Researcher: The target is a type II toxin-antitoxin system VapC family toxin from Nostocales.

Target sequence: MAYLIDTNIILIIAQPHHPMCPESLNALATLRRKQETCYLTHQNLVEFWHSATRPVEKNGLGMSLIAAEAELEKLENFFPILPDIPEIYQHWKQIVIEYGVMGVNVHDARLVAVMFAHQITHLLTFNMSDFKRYGNKITPVHPNTLLI

Starting minibinder: SDGLLISIAEFLVEIAKQAREKPSKADLARIDFLLVHLGQDDDPEIRAKVKEIMDILEKIKAAPEPDKELYDEMIKLSKELLEMFRRRYRRRQ

Predicted structure:
Amino acid sequence: MAYLIDTNIILIIAQPHHPMCPESLNALATLRRKQETCYLTHQNLVEFWHSATRPVEKNGLGMSLIAAEAELEKLENFFPILPDIPEIYQHWKQIVIEYGVMGVNVHDARLVAVMFAHQITHLLTFNMSDFKRYGNKITPVHPNTLLI
Amino acid sequence: SDGLLISIAEFLVEIAKQAREKPSKADLARIDFLLVHLGQDDDPEIRAKVKEIMDILEKIKAAPEPDKELYDEMIKLSKELLEMFRRRYRRRQ
């Protein structure tokens, strides 16, 4: 099966002391051992950079530009990147109108649009409730269900 | 690219040294992920070296207390893996 990785997963693994870091890394390794491909999209990487470089007092990771660049390069090596294609915007527009998606939820809808455009059905995420409305079209997967 | 793989293997060695000094579940999980990643190499000698390191990692995880000798062996094998990538890179220059 093919998986899309939610941005919060890559933010968590960039924080060695985060309580969910071991679980996230174990889930990714489990999928890799099963030869199930885990993808990122450009949206994941942009959101990673934004949160990684924000100050800690504003709920960012407070990373230097050098550290953020090094982490981004590792992510690009670890995971294949799904391209941005025109169908993503068309799916996103259709999703937000059809499901009445408002405010900050539009960003999660855009990840779902990527999944539709690339025919990816599984999403690795801690935020199961945020994707519940899409549950007839995608399968959110919590890292703790992938315990070795 | 071989240059990026060298950087990842250097990262593996550094984390293995950190885990030896201050054992942590996060560091062992990261070592495991890096080994799974590096073990997808086309070179069977690389895959075999990765398997040796993974076998040591499993012993470290199974030990009731941190065993410094197992960590030292993991570091040694990780340095050997790093040198294998460096030699491959030099041969391609």

Every structure and every effect on binding here is computed, not measured.

What does His37Ile + Ile60Val in the binder do to the predicted strength of the complex?

Modeller: It weakens it, so the starting design remains the template. His37, on the binder's second helix, hydrogen-bonds to target Arg32 and Asn77 and lies against Asn77 and Phe78. Isoleucine cannot make those bonds and touches only Arg32. Binder Gln40 gains a bond to Arg32, while Ile8 loses target Phe78. Position 60, on the third helix, has no lasting target contact with either side chain. The two replacements' effects cannot be separated here.

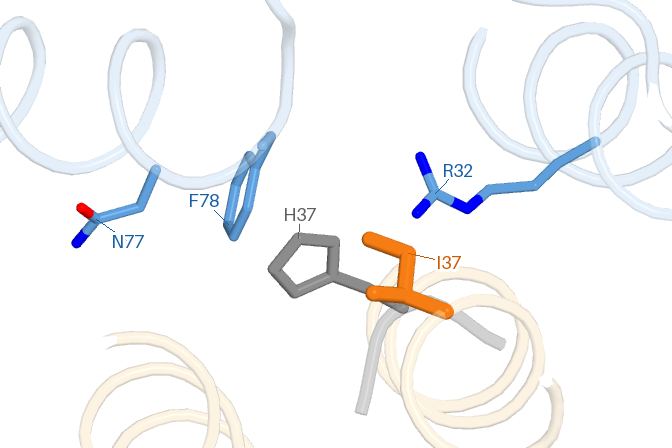
His37Ile beside target Arg32, Asn77 and Phe78, with the old side chain gray, the new one orange and target residues blue. Here and below, any dashes link polar atoms that lie close in one sampled model; a bond that most other predictions lack is treated as absent in the text.

Researcher: Does predicted binding survive Lys22Tyr intact?

Modeller: No, it weakens, and the template stands. Neither side chain at this binder loop position stays in touch with the target, so the contacts do not explain the loss.

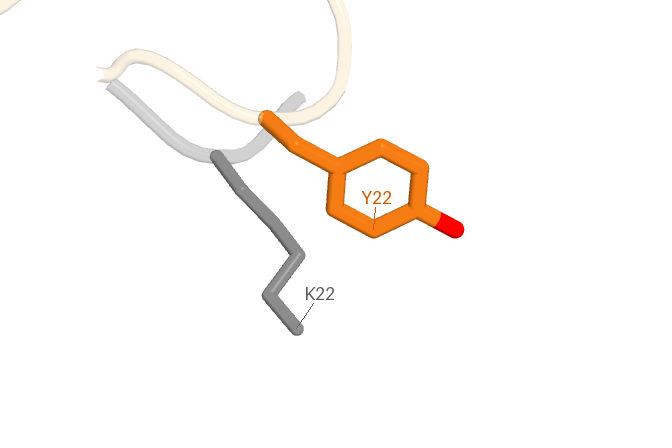
Lys22Tyr, with no target residue near enough to draw.

Researcher: Assume Phe11Leu + Ala29Gly were introduced. Is binding to the target predicted to drop?

Modeller: Yes, sharply, and the pair is set aside. Phe11, on the binder's first helix, rests against target Lys74, and binder Ala29, on the second, meets target Pro22 and Leu25. The variant cannot be placed reliably on the target. Both replacements remove nonpolar surface, and glycine also tends to loosen a helix, so either could be responsible.

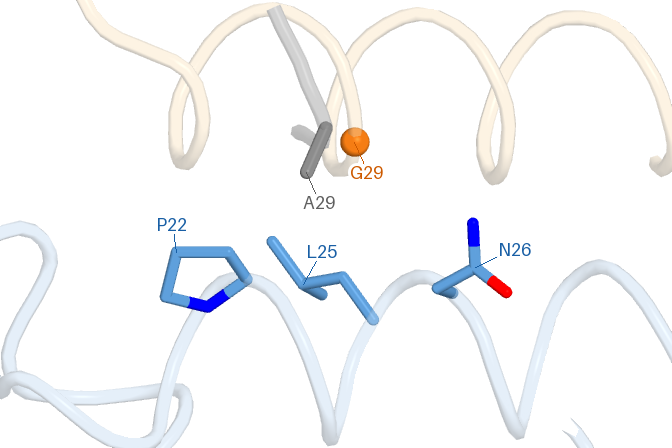
Binder Ala29Gly near target Pro22, Leu25 and Asn26.

Researcher: What does Met54Lys do to the complex's predicted strength?

Modeller: It weakens it greatly, so methionine stays. Met54, on the binder's third helix, only grazes target Arg33, yet with lysine no dependable binding arrangement emerges. A positive charge near that arginine may be repelled, or the methionine may be needed to hold the binder's helices together.

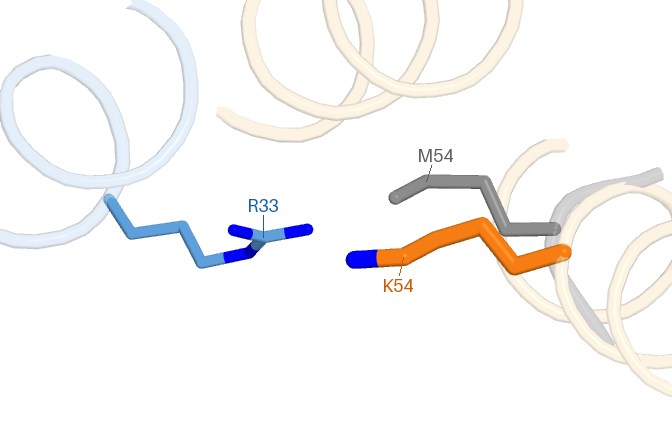
Met54Lys next to target Arg33.

Researcher: Does binding come through Ile8Val intact in the predictions?

Modeller: No, it weakens badly, and the template is unchanged. Ile8, on the binder's first helix, reaches both Asn77 and Phe78 of the target. Valine, a carbon shorter, keeps Phe78 but loses Asn77, which suggests that the extra reach matters.

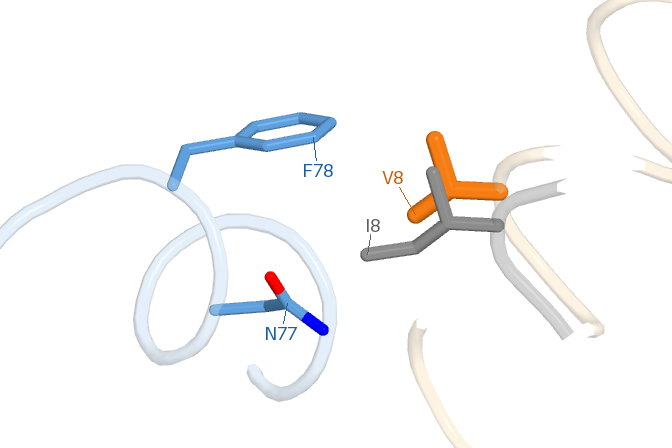
Ile8Val with target Asn77 and Phe78.

Researcher: Assume Leu4Lys were introduced. Is binding predicted to drop?

Modeller: No, it's predicted to rise, and this becomes the template. Lysine lies against target Asn77 as leucine does, near the start of the binder's first helix. Elsewhere, binder Phe11 picks up target Phe78, His37 settles against target Arg32, and Gln40 bonds to that arginine's backbone. A polar side chain may suit this polar edge of the site better than leucine.

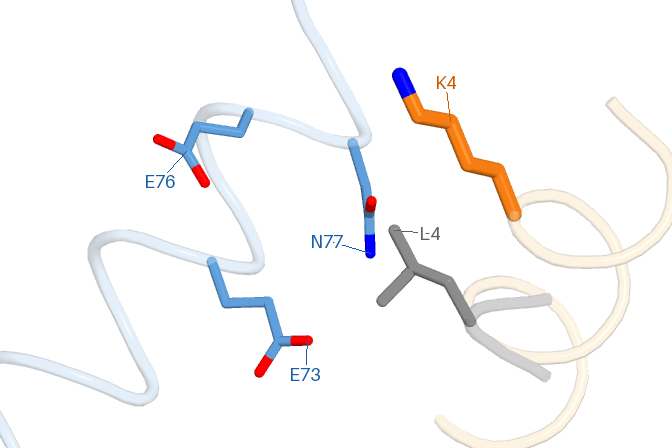
Leu4Lys near target Glu73, Glu76 and Asn77.

Researcher: What does Phe33Arg do to the predicted strength of the complex?

Modeller: It weakens it severely, so phenylalanine is retained. From the binder's second helix, Phe33 sits among target Leu28, Ala29, Arg32, Phe78 and Phe79, a largely hydrophobic pocket. The arginine variant has no trustworthy placement, probably because it would trade a well-fitting ring for a buried charge.

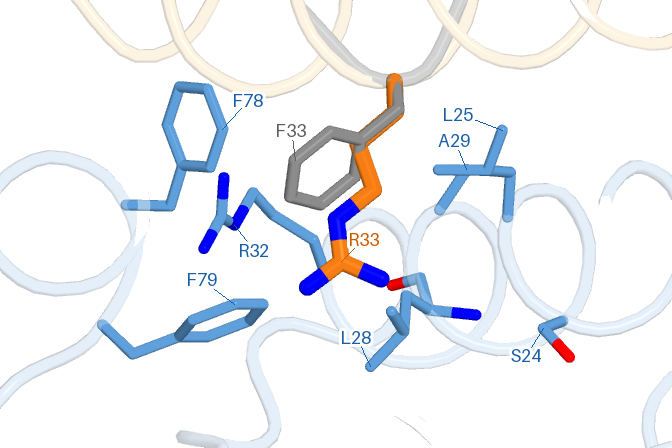
Phe33Arg laid onto the earlier design's pose, among target Ser24, Leu25, Leu28, Ala29, Arg32, Phe78 and Phe79.

Researcher: Does predicted binding survive Ile8Phe intact?

Modeller: No, it falls steeply, and Ile8 stays. The ring still meets target Asn77 and Phe78, but neighbouring binder Phe11 loses Phe78, perhaps through crowding. With valine also faring poorly, this position seems to need a close match in size and shape.

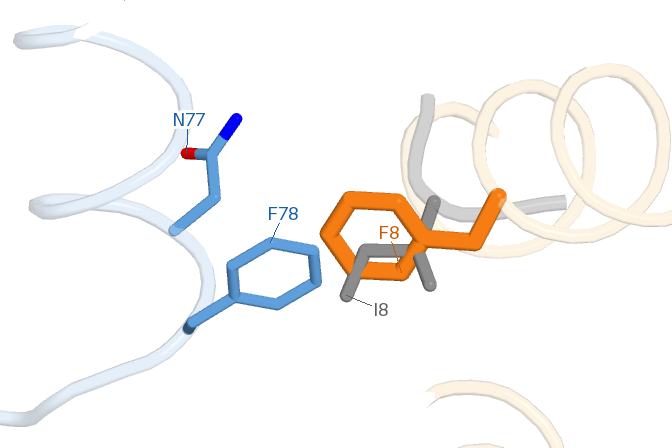
Ile8Phe against target Asn77 and Phe78.

Researcher: Suppose Ala26Glu were introduced. Is binding predicted to drop?

Modeller: Yes, by a large margin, so it is not carried forward. Both side chains, early in the binder's second helix, touch target Pro16 and Pro22. Binder Phe33 even gains target Leu25, and Val36 gains target Ala29, so lost contacts are not the explanation. Possibly a carboxylate pays for shedding water between prolines that offer it no partner.

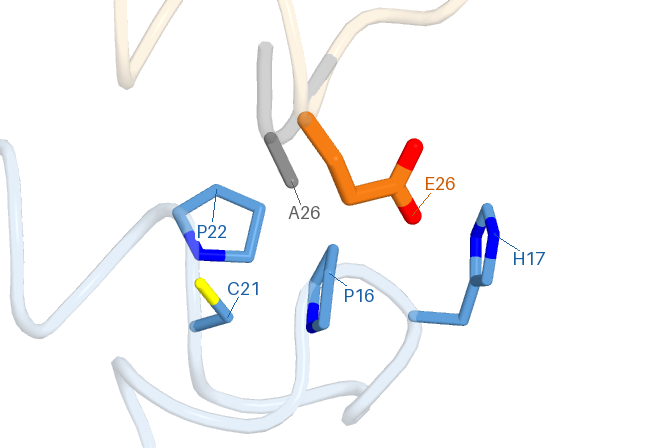
Ala26Glu near target Pro16, His17, Cys21 and Pro22.

Researcher: What does Val36Trp do to the predicted strength?

Modeller: It weakens it greatly, and the template holds. Val36, on the binder's second helix, lies against target Arg32 and Arg33. With tryptophan, the binder's position becomes uncertain. The likeliest reading is that the indole is too bulky for the gap between the helices.

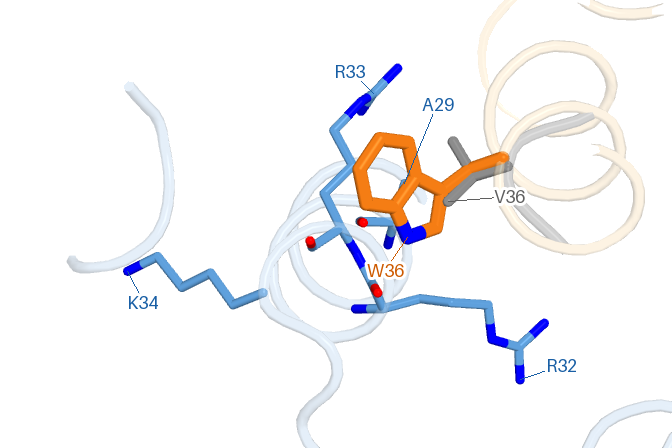
Val36Trp laid onto the earlier design's pose, beside target Ala29, Arg32, Arg33 and Lys34.

Researcher: Does predicted binding survive His37Ile alone intact?

Modeller: Yes, and it improves greatly, giving a new template. Here binder His37 touches and hydrogen-bonds to target Arg32. Isoleucine gives up the bond but contacts both Arg32 and Phe78, suggesting that nonpolar packing is worth more at this spot. The first step, with the same replacement, also carried Ile60Val and lacked Lys4, and either difference could account for the contrast.

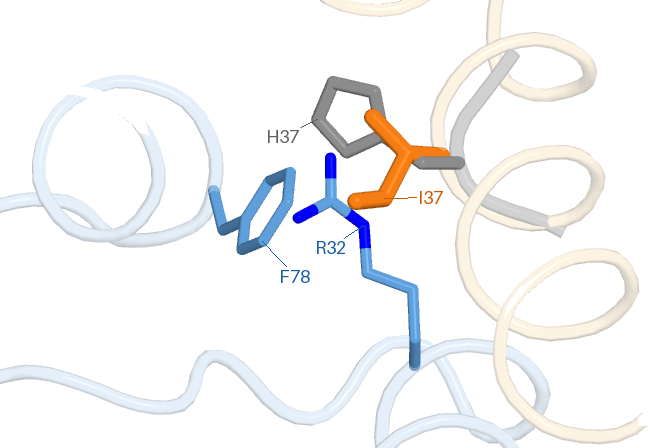
His37Ile with target Arg32 and Phe78.

Researcher: Assume Phe11Tyr were introduced. Is binding to the target predicted to drop?

Modeller: No, it's predicted to rise, and Tyr11 joins the template. The ring keeps target Lys74 and Phe78, and binder Ala26 regains target Pro16. The hydroxyl may suit the polar surroundings of the lysine, but it makes no new hydrogen bond to the target, so the cause is unclear.

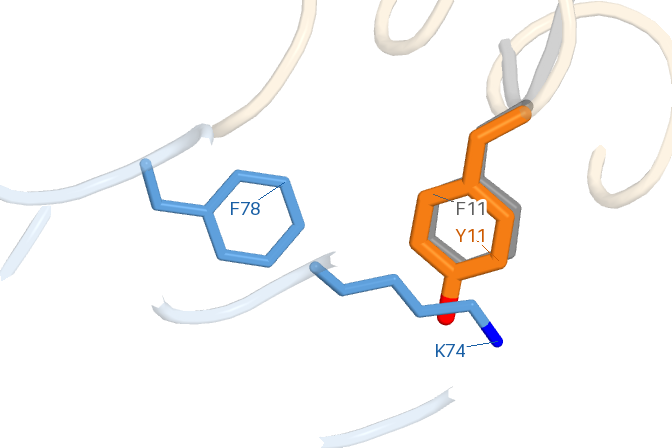
Phe11Tyr beside target Lys74 and Phe78.

Researcher: What does Asp32Asn + Val36Ala do to the predicted strength of the complex?

Modeller: It strengthens it, and both enter the template. On the binder's second helix, Asp32's salt bridge to target Arg33 gives way to hydrogen bonds from Asn32 to target Asn26 and Arg33, with the binder's backbone also bonding to Arg33. Ala36 keeps target Arg32 and Arg33 and adds target Ala29. Binder Met54 now rests on Arg33, though Gln40 loses a bond to Arg32. The helices may be sitting closer, but this step alone cannot credit either replacement.

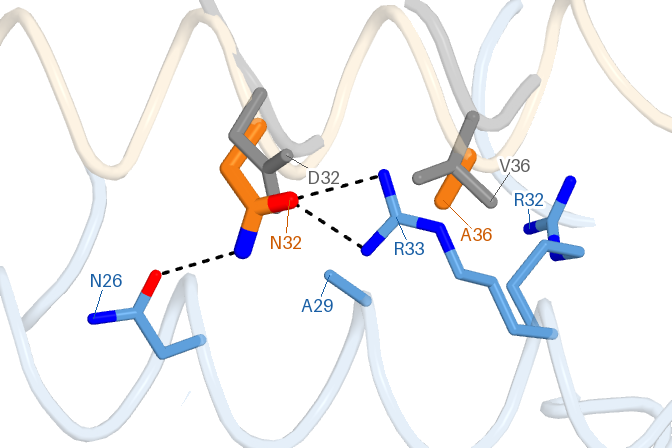
Val36Ala and Asp32Asn with target Asn26, Ala29, Arg32 and Arg33.

Researcher: Does predicted binding survive Tyr11Arg + Phe33Lys intact?

Modeller: No, it weakens drastically, leaving no credible arrangement, and neither is kept. Binder Tyr11 covers target Lys74 and Phe78, while Phe33 nestles among target Leu25, Leu28, Ala29, Phe78 and Phe79. Both rings become positive side chains. The earlier Phe33Arg result suggests that a charge in the pocket could suffice, but the arginine's share is unknown.

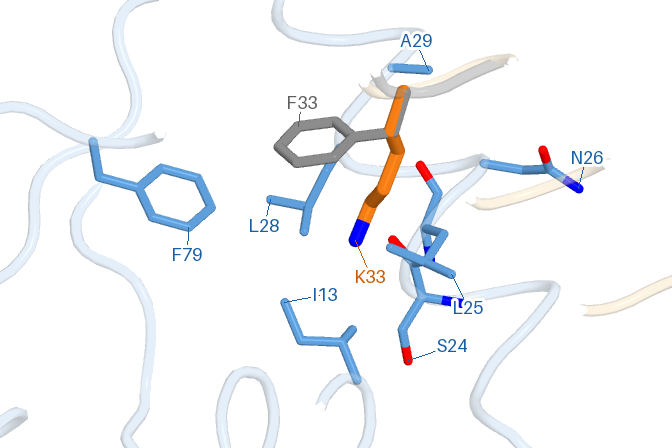
Phe33Lys laid onto the earlier design's pose, among target Ile13, Ser24, Leu25, Asn26, Leu28, Ala29 and Phe79.

Researcher: Assume Ala36Val were introduced. Is binding predicted to drop?

Modeller: Yes, it's predicted to drop, so Ala36 stays. Valine touches target Arg32 and Arg33 but not target Ala29. Binder Gln40 recovers its bond to Arg32, while Asn32 loses its bond to target Asn26 and its backbone bond to Arg33, and Met54 slips off Arg33. This isolates a benefit of alanine alongside Asn32. Like the tryptophan result, it suggests that a small side chain lets the neighbours close in.

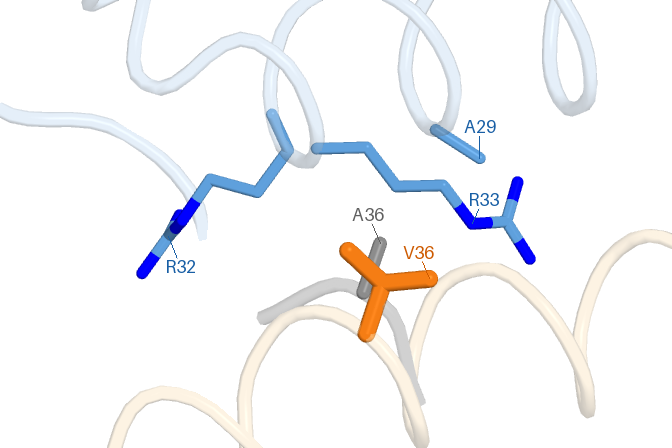
Ala36Val near target Ala29, Arg32 and Arg33.

Researcher: What does Arg30Met + Asn32Trp do to the predicted strength?

Modeller: It weakens it greatly, and the template stays as it is. Binder Arg30, on the second helix, bonds to the backbone of target Ile13 and leans on Leu25. Methionine keeps Leu25 and adds Phe78 but loses the bond. Trp32 swaps asparagine's hydrogen bonds for contact with target Ala29 and Arg33. Binder Tyr11 gains a bond to target Lys74, but Ile8, Ala36 and Met54 lose target Phe78, Arg32 and Arg33 respectively. Missing polar anchors or added bulk could each contribute.

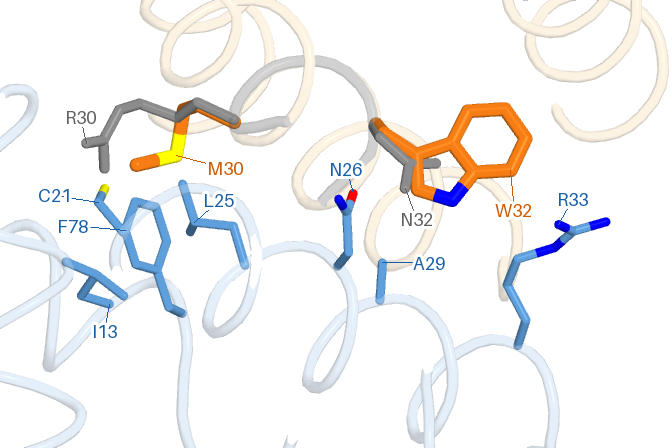
Asn32Trp and Arg30Met with target Ile13, Cys21, Leu25, Asn26, Ala29, Arg33 and Phe78.

Researcher: Does predicted binding survive Lys4His + Ile8Tyr intact?

Modeller: No, it weakens sharply, and the pair is dropped. In this template, binder Lys4 bonds to the backbone of target Glu76 and lies against Asn77, whereas histidine only brushes Asn77. Tyr8 keeps target Asn77 and Phe78 and adds a bond to Asn77's backbone. Given Ile8Phe, the ring is a plausible cause, though the two effects are not separated.

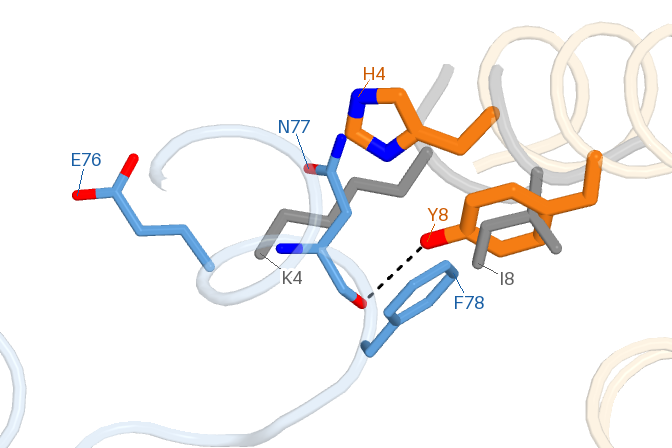
Ile8Tyr and Lys4His near target Glu76, Asn77 and Phe78.

Researcher: Assume Lys4Asn were introduced. Is binding to the target predicted to drop?

Modeller: No, it's predicted to stay about level, and the template keeps Lys4. Asparagine loses the bond to target Glu76 and hardly reaches Asn77. That bond therefore seems dispensable, and lysine's earlier advantage may have come from replacing leucine with something polar.

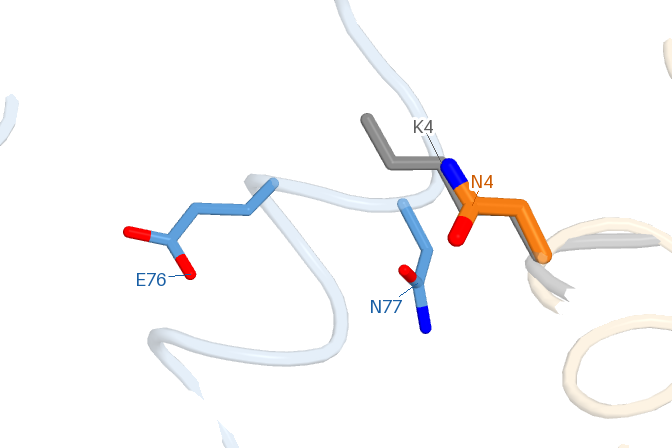
Lys4Asn near target Glu76 and Asn77.

Researcher: Which design comes out best overall?

Modeller: The one carrying Leu4Lys + Phe11Tyr + Asp32Asn + Val36Ala + His37Ile. It is predicted to bind far better than the starting design, with a confidently modelled interface.

Final sequence: SDGKLISIAEYLVEIAKQAREKPSKADLARINFLLAILGQDDDPEIRAKVKEIMDILEKIKAAPEPDKELYDEMIKLSKELLEMFRRRYRRRQ

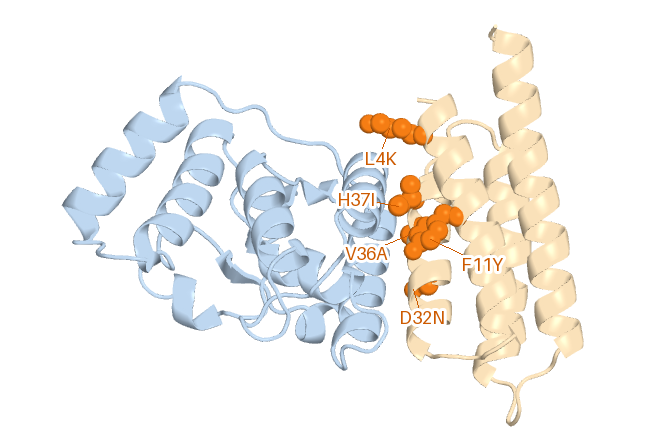
The whole final complex, with the target pale blue, the binder pale orange and the side chains that differ from the start as orange spheres.

Researcher: What does this target want from a binder?

Modeller: The predictions favor a hydrophobic centre around target Phe78. Binder Phe33 fills the pocket formed by target Leu25, Leu28, Ala29, Phe78 and Phe79, with Leu34 and Ile37 alongside. From the first helix, they favor isoleucine at 8 and an aromatic ring at 11, tyrosine over phenylalanine. Position 4 does about equally well with lysine or asparagine.

Where the binder's second helix lies close to the target, they favor small side chains: alanine at 36 and 26, and perhaps at 29. Around the rim, the best design has hydrogen bonds from binder Arg30 to target Ile13, Asn32 to target Asn26 and Arg33, and Gln40 to target Arg32, though none of those side chains is tested alone.

The predictions disfavor positive charge at binder positions 33 and 54, glutamate at 26, bulk at 36, and either a shorter side chain or a ring at 8. They also caution against treating positions off the interface, such as binder Lys22, as free to change.